Changing a nanobody against CysO-cysteine peptidase

The target was CysO-cysteine peptidase from Planctomycetia: MGTPSYRPEGFAAPLEIPADVVEAMVAHCQREAPLECCGLLGGEPPRVSSFHPLRNAAASPTRYDADPRDLIAAVVDLRRRGAEILAIYHSHPRWAAVPSATDLRENHYGAVPRIIVSLLTEPPDVRVWRLEPESYEELAWSVVQPAGTALHDPHRAE

The starting nanobody, numbered sequentially along its chain, was: QVQLVESGGGLVQAGGSLRLSCAASGITDGNYVMGWYRQAPGKERELVAGIDLGNDGKYYADSVKGRFTISRDNAKNTVYLQMNSLKPEDTAVYYCAAYEFGPKPKEYWGQGTQVTVSS

All structures and shifts in binding were computed by a model, and none was measured.

The first candidate carried Y99F, in the nanobody's CDR3, and predicted binding was stronger. The tyrosine had rested against I72 and V75 on a target helix. Phenylalanine kept both and added V76, so shedding the polar hydroxyl probably suited this greasy patch. This became the working design.

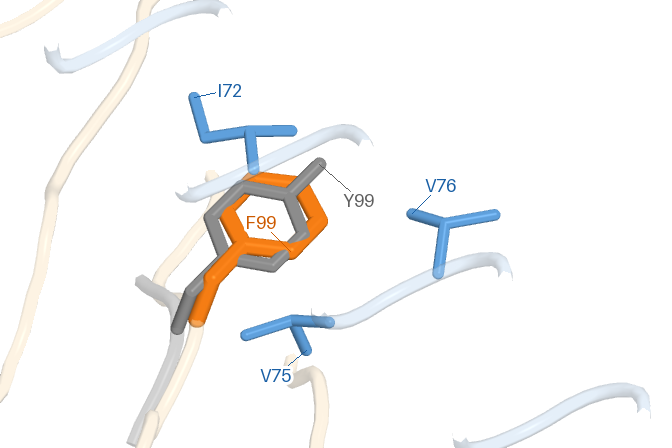
Y99F, with the old side chain in gray, the new one in orange, and target residues I72, V75 and V76 in blue. Throughout, dashed lines are the polar contacts of just the one model drawn; only those that persist from model to model count as bonds in the text.

Further along CDR3 came P103I, which left predicted binding about the same. Isoleucine traded proline's contacts with target P8 and V112 for one with E84. The hydrogen bond to target I85 survived, and since it joined backbone to backbone, the side chain may have mattered little. Proline stayed.

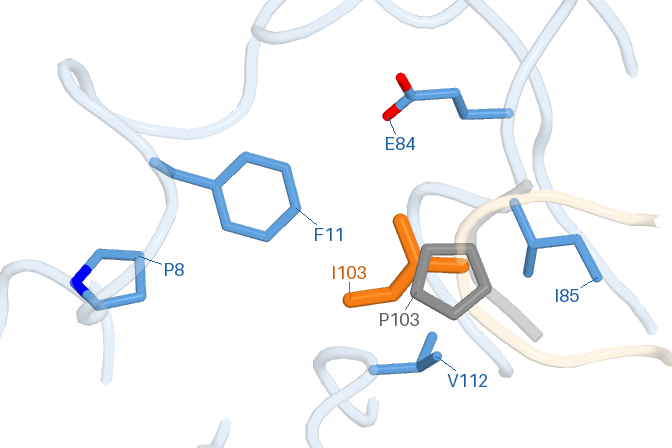
P103I beside target P8, E84, I85 and V112.

With N55S, in CDR2, the modelled interface held level. Asparagine had leaned on target D65 and hydrogen-bonded to it, whereas the shorter serine only grazed D65 and H108. That bond seemed to be worth little here, and the change was set aside.

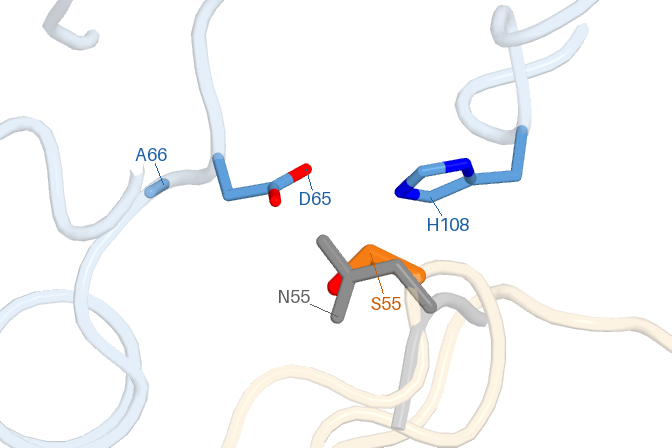
N55S near target D65, A66 and H108.

Next was V33T, in CDR1, and predicted binding was weaker. Valine had nestled against target P68, L71 and I72. Threonine, similar in shape but with a hydroxyl in place of a methyl, lost L71. The nanobody's D52 picked up that contact, while its N55 lost the hydrogen bond to target D65. A polar group was probably unwelcome among these hydrophobic residues, and valine was retained.

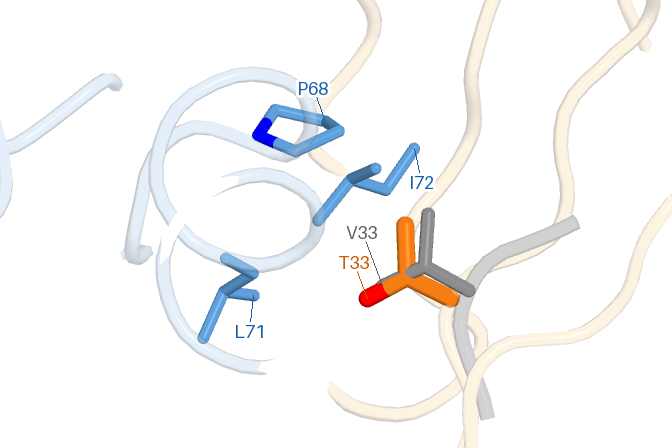
V33T against target P68, L71 and I72.

Back in CDR3, the candidate F101V improved the modelled interface. In the working design, phenylalanine had touched target L71, H108 and Y109. Valine kept only L71 and Y109, and the nanobody's P105 also let go of target L78. The smaller side chain may have fitted more comfortably, but the contacts alone did not explain the gain. F101V joined Y99F in the working design.

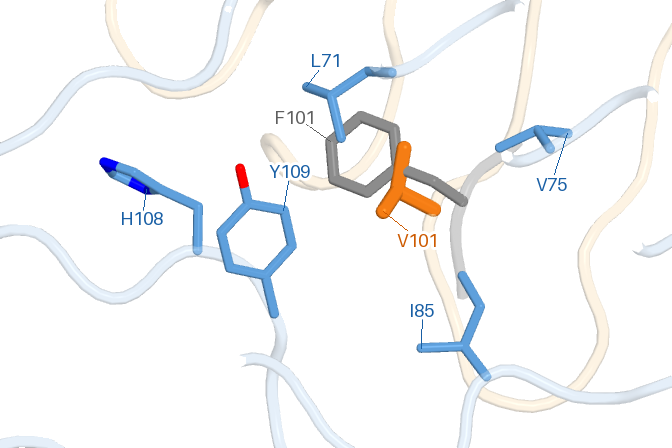
F101V among target L71, V75, I85, H108 and Y109.

One candidate then combined D52N and K58T in CDR2 with P103L and K106E in CDR3, and predicted binding hardly moved. Nanobody positions 52 and 58 only skimmed the target before and after. Leucine at 103 preserved the backbone bond to target I85 and the contact with V112. Reversing the charge at 106 made a salt bridge with target R79, yet the set brought no net benefit and was not kept.

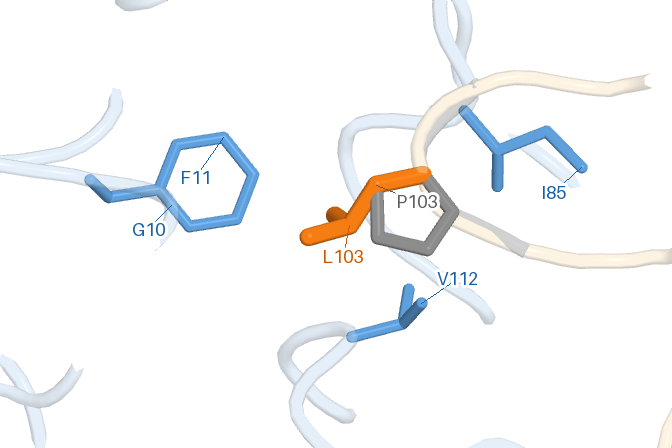
P103L with target G10, F11, I85 and V112.

N55S returned, now alongside V101, and predicted binding was again essentially unchanged. As before, serine gave up asparagine's hydrogen bond to target D65 and made only faint contact with D65 and H108, which reinforced the impression that the bond was dispensable. The working design kept asparagine.

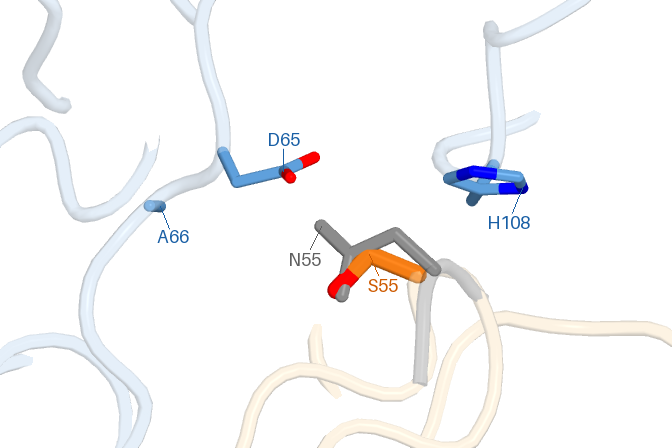
N55S alongside target D65, A66 and H108.

The following candidate brought together G54L and Y59W in CDR2 and G102P and P103Y in CDR3. The modelled interface deteriorated sharply. Some contacts were new: the nanobody's L54 settled against target H108, its Y103 reached target Y6 and hydrogen-bonded to the backbone of A111, and its P105 regained target L78. However, tryptophan at 59 kept target R69 while losing P68, and the nanobody's E107 lost its salt bridge to target R79. Replacing two flexible glycines may also have strained the loops. No single change could be blamed, and all were dropped.

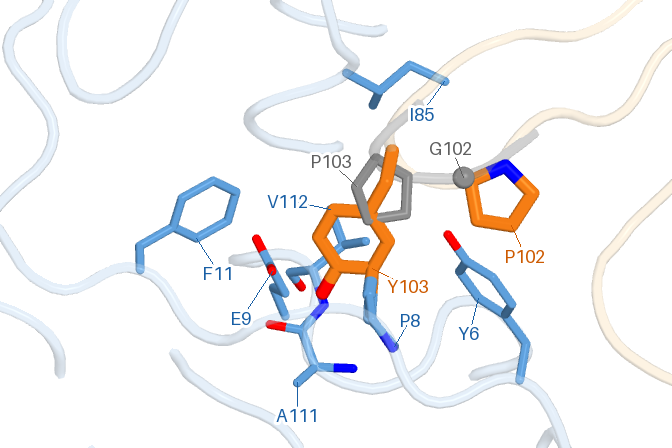
P103Y and G102P near target Y6, I85, A111 and V112.

Then came G30L in CDR1, Y59W in CDR2, and P103H and P105D in CDR3, and predicted binding was far weaker. The model could not place this nanobody reliably, so there were no new contacts to interpret. The nanobody's P105 had lain against target V75, R79, E84 and I85, and an aspartate there might have put a negative charge beside hydrophobic side chains and the acidic E84. Y59W, shared with the previous candidate, was another suspect, but neither was tested alone. The working design stood.

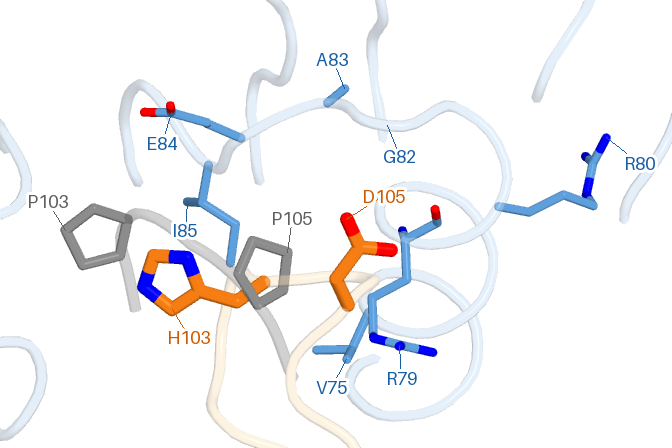
P105D and P103H laid onto the earlier design's pose, near target V75, R79, E84 and I85.

K104N, in CDR3, made no appreciable difference to the modelled interface. Lysine had lain along target E84, which asparagine scarcely reached. That contact apparently contributed little, despite the opposite charges, and the change was not adopted.

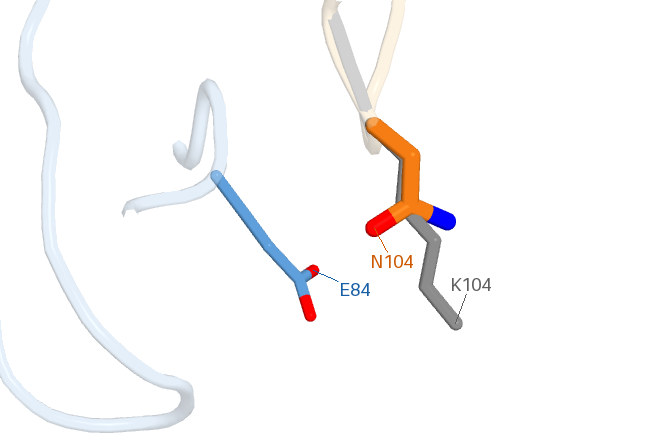
K104N next to target E84.

When F99M was tried in CDR3, predicted binding became much weaker. Methionine met the same target residues as phenylalanine, I72, V75 and V76, so the partners alone did not account for the loss. A flat, rigid ring plausibly covered this face of the helix better than a flexible chain could. Phenylalanine remained.

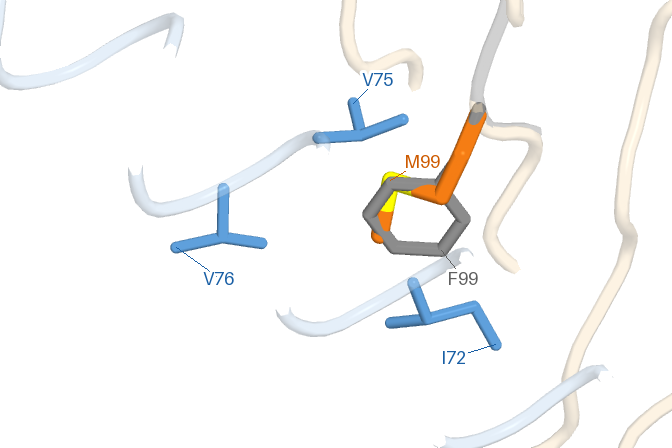
F99M facing target I72, V75 and V76.

V33L, in CDR1, left the modelled interface about as good as before. Leucine matched valine's contacts with target P68, L71 and I72, although the nanobody's framework residue L47 lost touch with I72. Taken with the threonine result, this suggested that being nonpolar mattered more here than exact size. The working design kept valine.

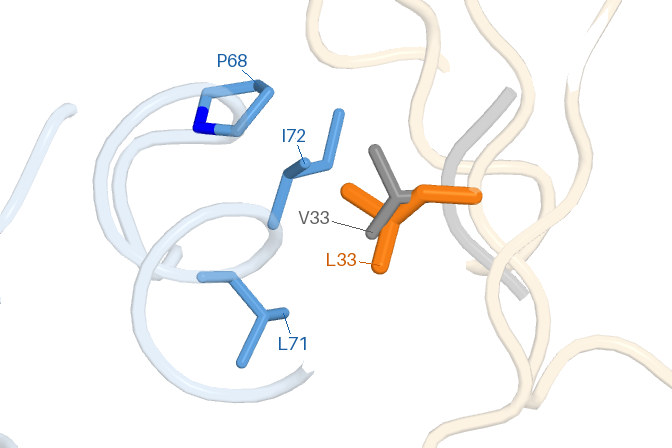
V33L against target P68, L71 and I72.

Another candidate joined D52N, N55S and G57R in CDR2 with K106E in CDR3, and predicted binding was stronger. Where glycine had only brushed target P68, arginine lay against target A57, D65 and P68 and formed a salt bridge with D65. Serine at 55 preserved the hydrogen bond to D65 this time, glutamate at 106 paired with target R79, and position 52 stayed in light contact. The other three changes had appeared in candidates that made no headway, so G57R was the likeliest contributor, though it was never isolated. All four entered the working design.

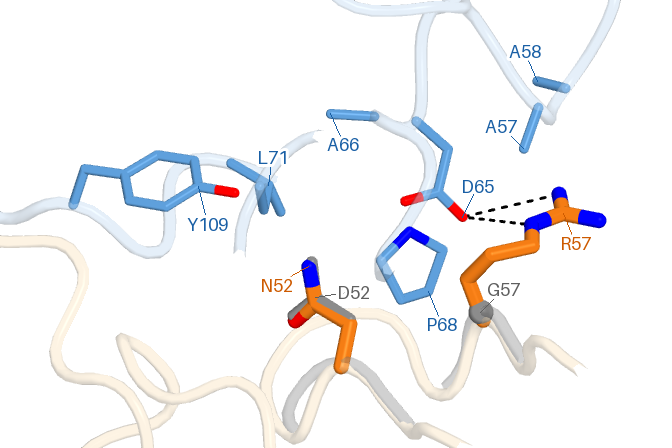
G57R and D52N among target A57, D65, A66, P68, L71 and Y109.

With G30R, in CDR1, predicted binding stayed much as it was. Like the glycine before it, arginine merely grazed target H108, and it found no acidic partner. It was not carried forward.

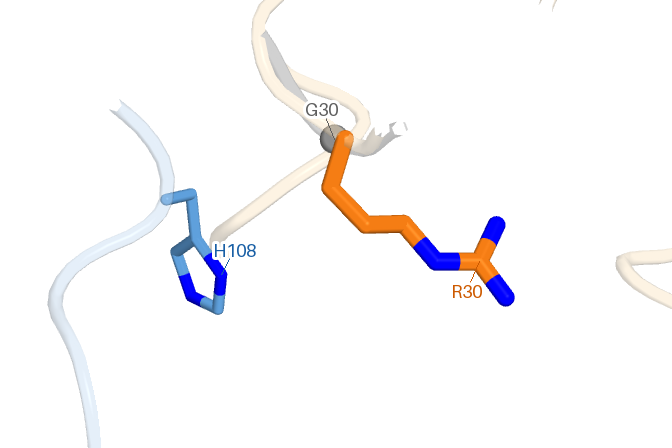
G30R near target H108.

P103I was tried again in CDR3 of the updated working design, and the modelled interface neither improved nor deteriorated noticeably. Isoleucine exchanged target V112 for E84 while the backbone bond to I85 persisted, again suggesting a tolerant position. Proline was left in place.

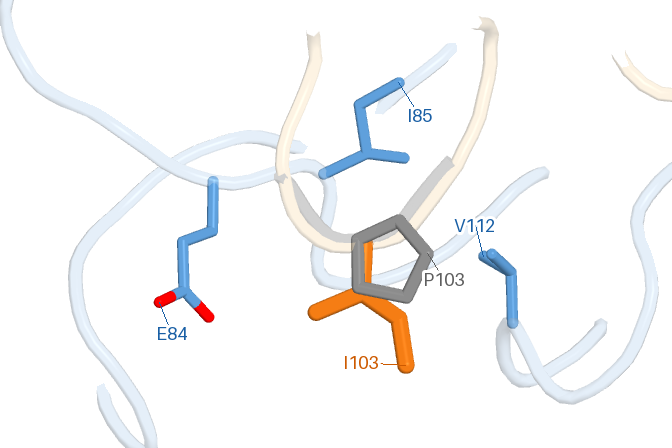
P103I beside target E84, I85 and V112.

The best design overall carried D52N, N55S, G57R, Y99F, F101V and K106E. Its predicted binding was far stronger than that of the starting nanobody, and its interface was modelled with confidence. Its sequence was: QVQLVESGGGLVQAGGSLRLSCAASGITDGNYVMGWYRQAPGKERELVAGINLGSDRKYYADSVKGRFTISRDNAKNTVYLQMNSLKPEDTAVYYCAAFEVGPKPEEYWGQGTQVTVSS

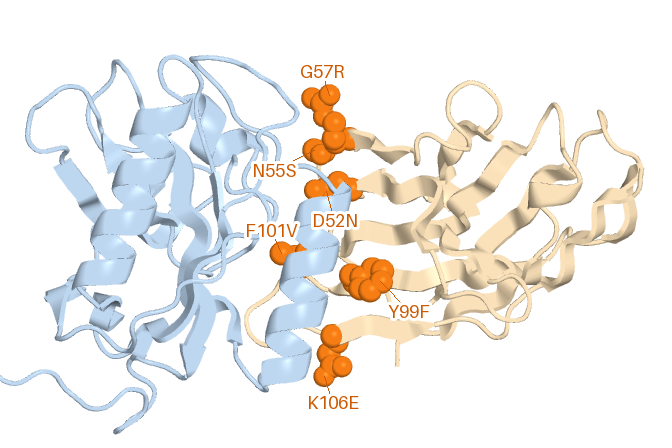
The whole final complex, with the target in pale blue, the nanobody in pale orange, and side chains that differ from the start as orange spheres.

So what did this target want from a binder? The predictions favored a hydrophobic cover for the target helix bearing P68, L71, I72, V75 and V76, supplied by the nanobody's V33, L47, Y59, F99, V101 and P105. They preferred phenylalanine at 99, valine over phenylalanine at 101, and either valine or leucine at 33. Around that core, the favored design matched charges, with its R57 and a hydrogen-bonding S55 facing target D65, and its E106 and E107 facing target R79. Nanobody position 103 held target I85 through the backbone and accepted isoleucine as readily as proline.

The predictions argued against a hydroxyl at nanobody position 33 or 99, and strongly against methionine at 99. They also counselled caution with tryptophan at 59, aspartate at 105 and replacing the glycines at 54 and 102, although those changes were only ever seen in combinations.